# Interface substitutions in an antibody Fv against a DUF2116 protein

The target is a DUF2116 family Zn-ribbon domain-containing protein from Bacteroidota.

Target sequence: MVNIKKMDRKRCIECTEPIYGRSDKKFCNDSCRNAYNNKLNSTNYNILRDINNHLRRNRRILQELLGEEKMTKVKRHKLMKFGYSFQYHTHNLTTAKGHDYTFCYEYGFLEIEEDLFLIVKSKDKKEQPKEKNIAIEKNGEQEPH

Starting Fv, numbered sequentially along each chain: VH: QVQLQESGPGLVKPSETLSLTCTVSGFSVSSTALHWVRQAPGKGLEWLGVIDTNGDTYYNTPFTSRLTISVDTSKNQFSLKLSSVTAADTAVYYCARLDDVKGAHWGQGTLVTVSS VL: EIVLTQSPDFQSVTPKEKVTITCRASQSVEFMLHWYQQKPDQSPKLLIKHANKLASGIPSRFSGSGSGTDFTLTINSLEAEDAATYYCQQDIDDVYTFGQGTKLEIK

Here is the predicted structure of the unmutated complex.
């Protein structure tokens, strides 16, 4: 007769208690399986939410600093004082002049000097943007020629 | 080291086409916008036009019908053609990168004289 | 087209004096206004970019100010080597323009 003390049963992944039944069973019951899956899903949601919150905050900061202007210069320390997080952006765009802007949604910046940033708002473009199309039209006039 | 060098004929007859080439080193002609500027003897600087990284061109208004700027990426060169020249087109012609972030770099300039 | 008008066209100046050159744009160029120096038989040299930022290697006696339509280049203590023609230039749009130039001579 096998001594029960020497025979370890397979344990539930969630609660670590012994499992009884089929050899391929991973959880004690549906409750343990659901709890495990909910923890896994909650962790993934938190990561996505945290990243999105940083991106939205960055967008709001750039929007606030630009205000109603077509473009504005801002020093790095002011961006940092507003809580801008340089680790998070949605995309980069290279303009027709060859300048590499960093964007959080429709707002972006270019470092034009050490610690000095140009903040702009993009227009919808299907192709490589031009500097004037990143900044809202400057003179408000169109020449038909 | 960034360098731009103009080349082409120094003498062009009236009504003919002025053709210049700028040879670029230290960067790719496809990475930045590139400009032509001229200066008539004793006069100020006159911006002629630009070709951007998309190959789109923008010309100073008086030149829109006569001016063509093009790029040859395989030779790292860009060029100027100005048709139907007159004595008023006699000038020193410069190629340049006029970039407010990457810097301003000018060729040495080449004098083109339009004369019979 | 954005027209840049410089003043004066010409100025004769004593060394060590302060020199002021103005540039007026026909419409706002915001801060996209730059200053160049050109000596005889030389290519233009960038002095000031973005209205007030000294270009690399330019002496601190040069400075720029202004925004929108009215801009100023200042030489705080003129040196003999500063005798040259000075141009403002705008690049707010795809079409660039230069001012007509201001020639400085040494008395």
């Amino acid at each position: 007769m096998v001594n029960i003390k020497k025979m370890d049963r397979k344990r539930c992944i969630e609660c670590t208690e012994p499992i009884y039944g089929r050899s391929d069973k991973k959880f004690c019951n549906d409750s343990c399986r659901n709890a495990y899956n909910n923890k896994l899903n909650s962790t993934n949601y938190n990561i996505l939410r945290d990243i999105n919150n940083h991106l939205r905050r960055n967008r709001r900061i750039l929007q606030e600093l630009l205000g109603e202007e077509k473009m504005t210069k801002v020093k790095r320390h002011k961006l940092m004082k507003f809580g801008y997080s340089f680790q998070y952006h949605t995309h980069n765009l290279t303009t027709a002049k060859g300048h590499d802007y960093t964007f959080c949604y429709e707002y972006g910046f270019l470092e034009i000097e050490e610690d000095l940033f140009l903040i702009v708002k993009s227009k919808d473009k299907k192709e490589q943007p031009k500097e004037k199309n990143i900044a809202i039209e400057k003179n408000g006039e169109q020449e038909p020629h | 080291q960034v360098q731009l060098q103009e080349s082409g004929p120094g003498l062009v007859k009236p009504s003919e086409t002025l053709s210049l080439t700028c040879t670029v080193s230290g960067f790719s002609v496809s990475s930045t916008a590139l400009h032509w500027v001229r200066q008539a003897p004793g006069k100020g600087l006159e911006w002629l036009g630009v070709i951007d990284t998309n190959g789109d061109t923008y010309y100073n208004t008086p030149f829109t019908s006569r001016l063509t700027i093009s790029v040859d990426t395989s030779k790292n060169q860009f060029s100027l053609k100005l048709s139907s020249v007159t004595a008023a087109d006699t000038a020193v012609y410069y190629c340049a990168r006029l970039d407010d972030v990457k810097g301003a770099h000018w060729g040495q300039g080449t004098l083109v004289t339009v004369s019979s | 087209e954005i027209v840049l008008t410089q003043s004066p066209d010409f100025q004769s100046v004593t060394p060590k004096e302060k020199v002021t050159i103005t540039c007026r744009a026909s419409q706002s160029v915001e801060f996209m206004l730059h200053w160049y120096q050109q000596k005889p038989d030389q290519s233009p040299k960038l002095l000031i970019k973005h209205a007030n930022k000294l270009a690399s290697g330019i002496p601190s006696r040069f400075s720029g100010s202004g925004s929108g339509t009215d801009f100023t280049l200042t030489i705080n203590s003129l040196e003999a080597e500063d005798a040259a023609t000075y141009y403002c230039q705008q690049d707010i749009d795809d079409v660039y323009t230069f001012g007509q130039g201001t020639k400085l001579e040494i008395k």

All structures, and all judgements of whether binding rises, falls or holds, are computed rather than measured.

## The heavy-chain loops and CDR-L3

For VH D56P with VL I92T, the predicted binding verdict is strongly unfavorable. In the parent sequence, VH D56 of CDR-H2 forms a salt bridge with target K130, while VL I92 of CDR-L3 has no stable contact. Proline removes the charge and restricts the backbone, either of which could matter, but the variant cannot be placed reliably on the target and neither substitution is tested alone.

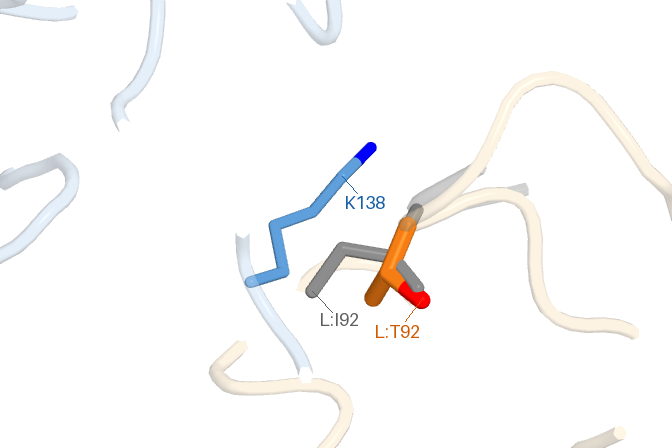
Overlay of VL I92T near target K138, with the old side chain in gray, the new one in orange and the target in blue. Only one of the repeated predictions is pictured each time, with dashes for its possible hydrogen bonds; the text follows the consensus of the predictions, so the two can differ.

In the VH D99E variant, the modelled interaction with the target is greatly weakened. VH D99 of CDR-H3 lies against target H99 and hydrogen bonds to it, whereas the glutamate variant has no well-defined binding mode. Because the charge is retained, the likely difficulty is the extra methylene, which would displace the carboxylate.

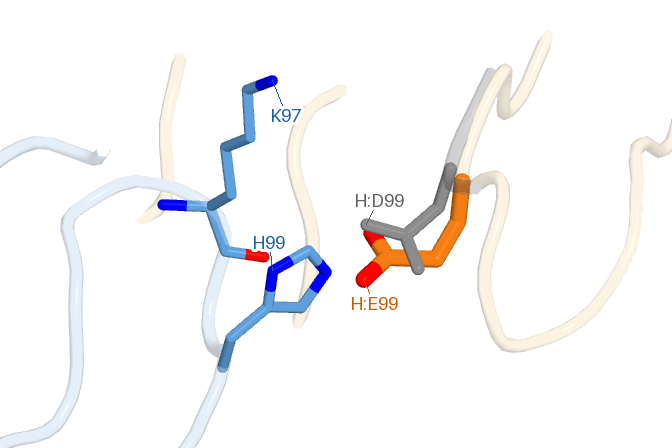
Overlay of VH D99E with target K97 and H99.

The pair VH D52L and VH D100N is predicted to be affinity-reducing. VH D52 rests against target A96 and pairs with target K130, while VH D100 only grazes target H99. The variant yields no dependable structure. Removing two negative charges near a lysine-rich surface may be the cause, although their shares cannot be separated.

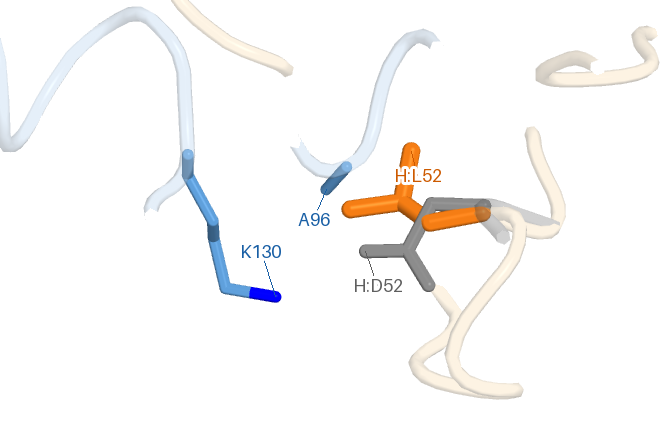
Overlay of VH D52L with target A96 and K130.

Once VH D99T and VL I92S are in the sequence, affinity is expected to be much lower. No reliable complex emerges, but threonine, neutral and branched, may fail to reproduce the aspartate's hydrogen bond to target H99. This reading agrees with VH D99E, though a structural role for VL I92 remains possible.

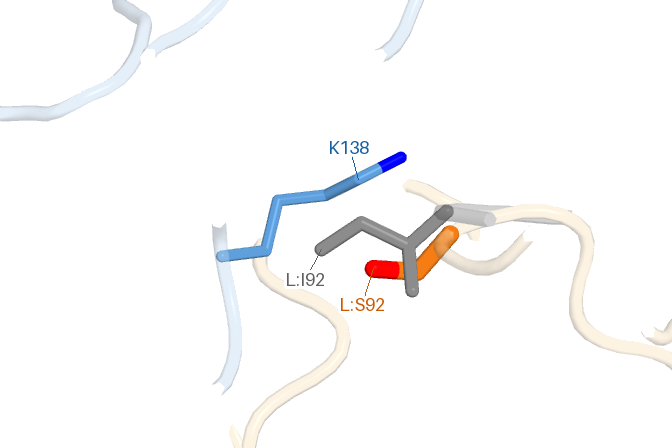
Overlay of VL I92S near target K138.

## CDR-L1, CDR-L2 and the central hydrophobic contact

For VL K49T with VL H50G, the computed verdict is unfavorable. The framework residue VL K49 forms a salt bridge with target E113. Beside it, VL H50 of CDR-L2 lies against target I112 and hydrogen bonds through its backbone to target K73. The variant's placement is uncertain, but threonine lacks the charge and glycine the packing surface, so either loss could account for the result.

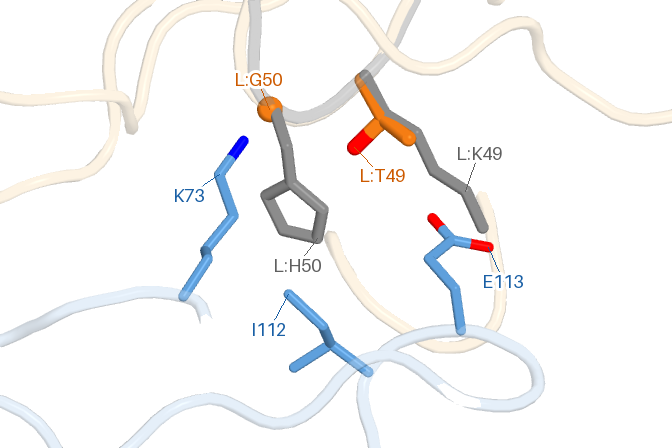
Overlay of VL K49T and VL H50G with target K73, I112 and E113.

In the VL F31L variant, the predicted interaction is strengthened. The CDR-L1 phenylalanine contacts target M71, K73 and L118; with leucine, the Fv shifts and this position meets target A135. VH V101 also gains contact with target I134, and VL E30 packs and forms a salt bridge with target K132. The smaller hydrophobic side chain may allow a better overall fit. VL F31L is carried into the parent sequence.

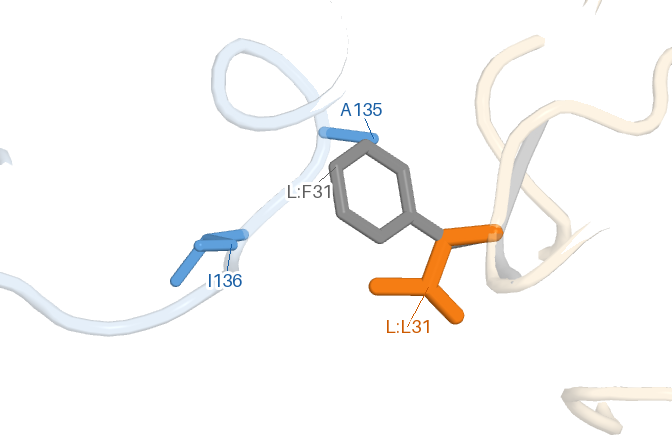
Overlay of VL F31L with target A135 and I136.

The combination of VH V101H and VL N52K is computed to be strongly affinity-reducing. In the parent sequence, VH V101 of CDR-H3 sits among target H99, I112 and I134, and VL N52 of CDR-L2 hydrogen bonds to target E137. Histidine may be too large and polar for the valine's site, but without a trustworthy model of the variant, the lysine cannot be excluded as a cause.

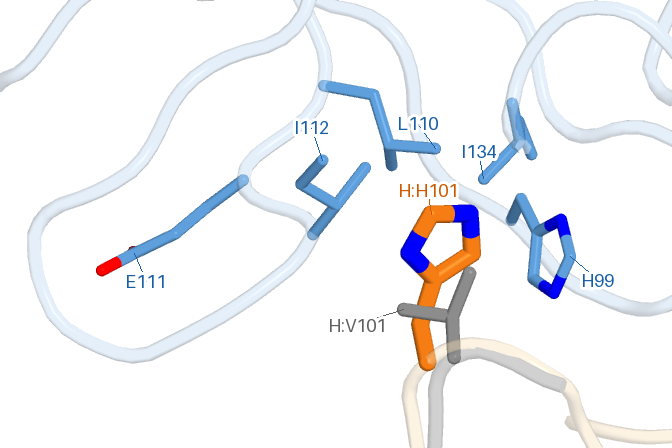
Overlay of VH V101H among target H99, L110, I112 and I134.

## Around the target loop at A96 and K97

Once VH S31N is introduced, predicted affinity is lower. At this CDR-H1 position, serine and asparagine both make only marginal contact with target K97 and G98, so the contacts do not explain the decline.

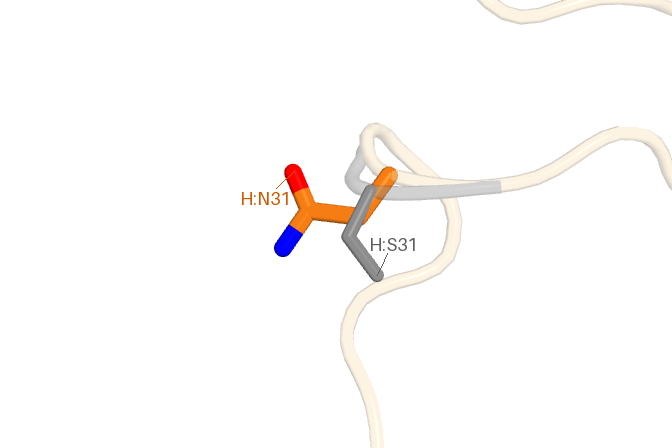
Close-up of VH S31N, with no target residue near enough to be drawn.

For VH T53D with VL I92E, the modelled verdict is strongly unfavorable. VH T53 of CDR-H2 fits against target A96 and hydrogen bonds to the backbone of target T95 and A96, while VL I92 only brushes target K132. The variant finds no convincing orientation. Aspartate would lack the threonine's hydroxyl donor, which offers one explanation. However, all three variants altered at VL I92 fare much worse, and that position is never changed alone.

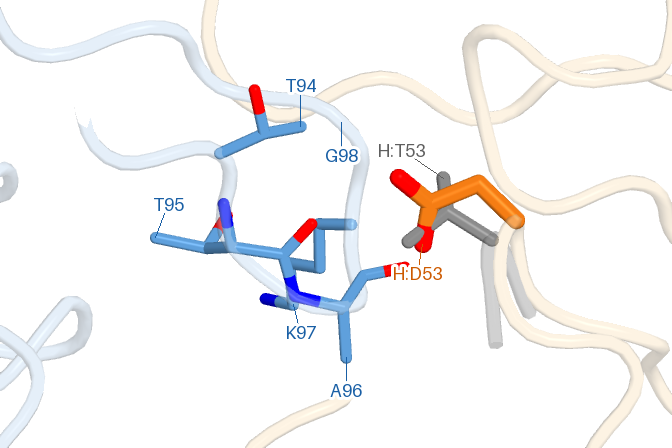
Overlay of VH T53D beside the target segment from T94 to G98.

In the VL Y96L variant, the computed interaction is greatly weakened. This CDR-L3 tyrosine hydrogen bonds to target K97 in the starting design but scarcely reaches it in the parent sequence, and the leucine variant cannot be positioned with confidence. So faint a contact does not explain the loss; the ring may instead support the neighboring loops.

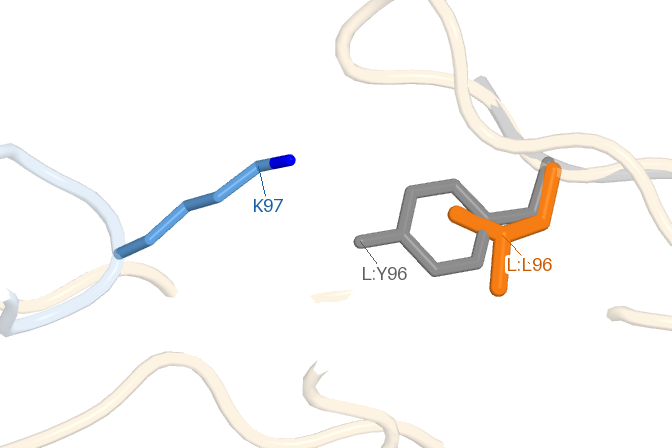
Overlay of VL Y96L near target K97.

Together, VL K53V and VL D91G are predicted to be affinity-enhancing. In CDR-L2, VL K53 has no persistent partner, whereas valine meets the hydrophobic target L116. In CDR-L3, the glancing contact of VL D91 with target K97 becomes a hydrogen bond from the glycine backbone, perhaps because removing the side chain permits a closer approach.

The Fv also shifts. VH V101 exchanges target I134 for L110, VH Y58 hydrogen bonds to target K130, and VH T53 gains packing with target K132 while losing its bond to target T95. VL E30 no longer packs against target K132. Both substitutions enter the parent sequence, and neither can be credited alone.

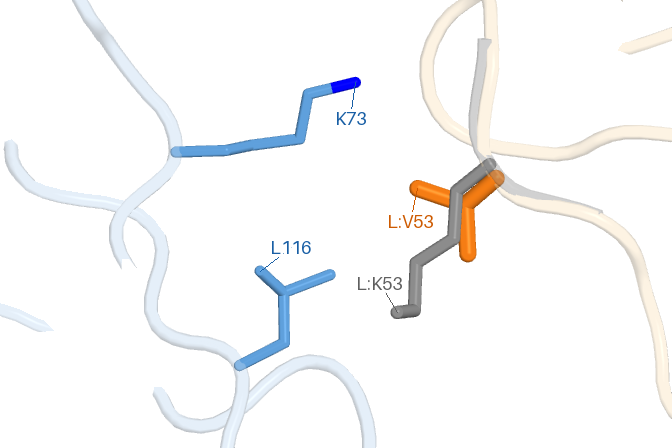
Overlay of VL K53V with target K73 and L116.

## CDR-H3 and CDR-L2 against the target strands

Once VH D100Y is in place, affinity is expected to be much lower. The aspartate lightly touches target H99 and I112, and the tyrosine only skims the latter. The Fv nevertheless moves, separating VH T53 from target K132 and breaking the hydrogen bond between VH Y58 and target K130. The aspartate may therefore help to set the loop's shape or orientation, which is compatible with the earlier decline of the pair containing VH D100N.

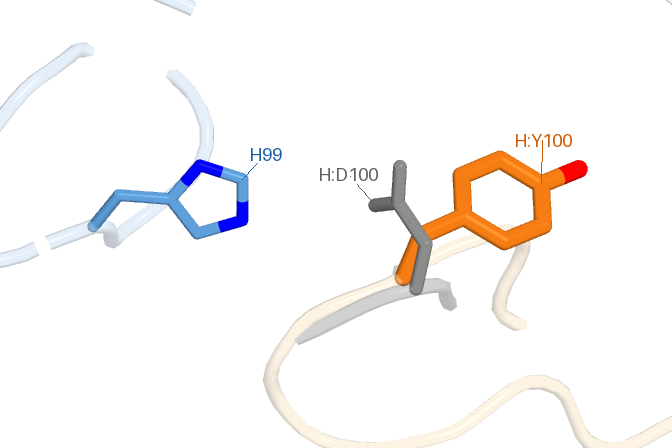
Close-up of VH D100Y near target H99.

For VH K102N, the predicted verdict is neutral. A slight contact with target G98 gives way to a slight one with target H99, suggesting that the lysine contributes little in this arrangement. The parent sequence keeps VH K102.

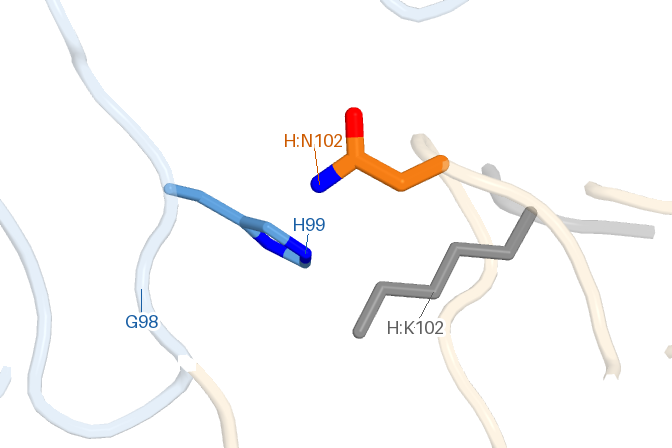
Close-up of VH K102N with target G98 and H99.

In the variant carrying VH K102R and VL N52D, the modelled interaction is strengthened. Arginine hydrogen bonds to the backbone of target G98, a residue the lysine hardly reaches, plausibly because its guanidinium group extends further and offers more donors. At VL position 52, a hydrogen bond with target K73 becomes a salt bridge. A preference for negative charge there would also fit the decline of the pair containing VL N52K, although neither trial isolates the position. VH K102R and VL N52D both join the parent sequence.

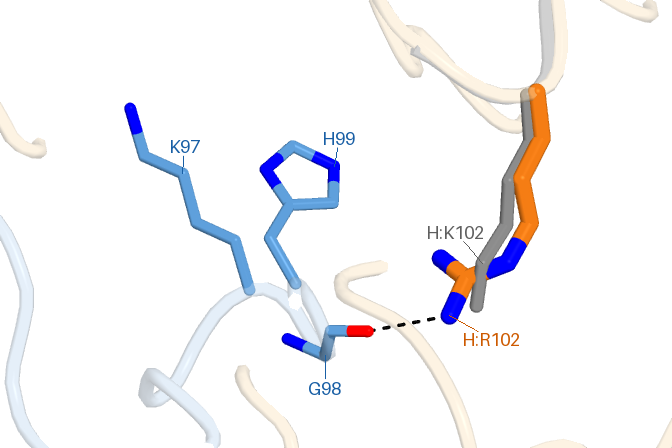
Close-up of VH K102R with target K97, G98 and H99.

The substitution VH V101L is computed to be strongly affinity-reducing. Leucine contacts target H99, L110 and I112 just as valine does, so no lost partner explains the result. Taken with the VH V101H variant, it suggests a closely fitted site that suits a compact, β-branched side chain.

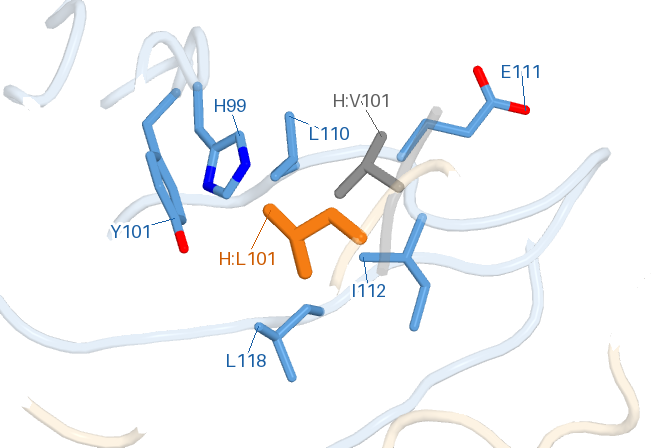
Close-up of VH V101L among target H99, Y101, L110, I112 and L118.

## The interface as a whole

The best design of the series carries VH K102R with VL F31L, N52D, K53V and D91G. It is predicted to bind far better than the starting Fv, and its interface is modelled with moderate confidence.

Its sequence is: VH: QVQLQESGPGLVKPSETLSLTCTVSGFSVSSTALHWVRQAPGKGLEWLGVIDTNGDTYYNTPFTSRLTISVDTSKNQFSLKLSSVTAADTAVYYCARLDDVRGAHWGQGTLVTVSS VL: EIVLTQSPDFQSVTPKEKVTITCRASQSVELMLHWYQQKPDQSPKLLIKHADVLASGIPSRFSGSGSGTDFTLTINSLEAEDAATYYCQQGIDDVYTFGQGTKLEIK

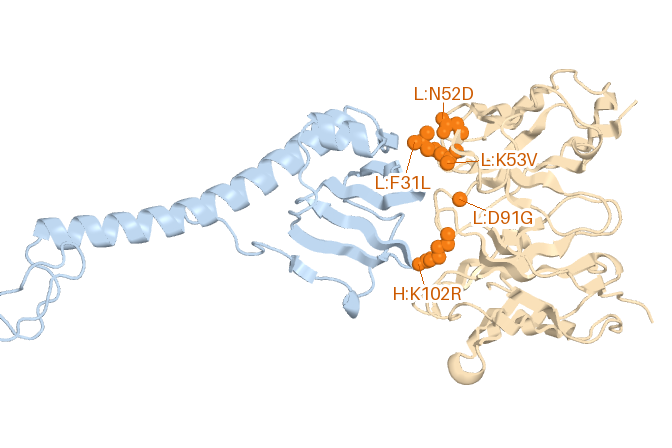
The whole final complex, with the target in pale blue, the Fv in pale orange and side chains that differ from the start as orange spheres.

The predictions favor modestly sized hydrophobic side chains against the target's strands: VH V101 on target H99, L110 and I112, and VL V53 on target L116. VL H50 also covers target I112. In this model VL L31 lies along target M71, T72 and K73, flanked by VL E30 and M32, which both meet target M71. Contacts with the target from K130 onward vary between models and are absent from the final interface, making them a doubtful basis for design.

Around the hydrophobic contacts, the predictions favor precisely placed polar groups. VH D52 and T53 hold target A96, the backbone of VL G91 bonds to target K97, VH R102 reaches the backbone of target G98, and the short carboxylate of VH D99 engages target H99. Complementary charges pair VL D52 with target K73 and VL K49 with target E113.

The clearest changes to avoid are larger side chains at VH positions 99 to 101 and leucine in place of VL Y96, followed by asparagine at VH S31. Paired substitutions also counsel caution at VH D52, T53 and D56 and at VL K49, H50 and I92, although their individual effects remain unresolved.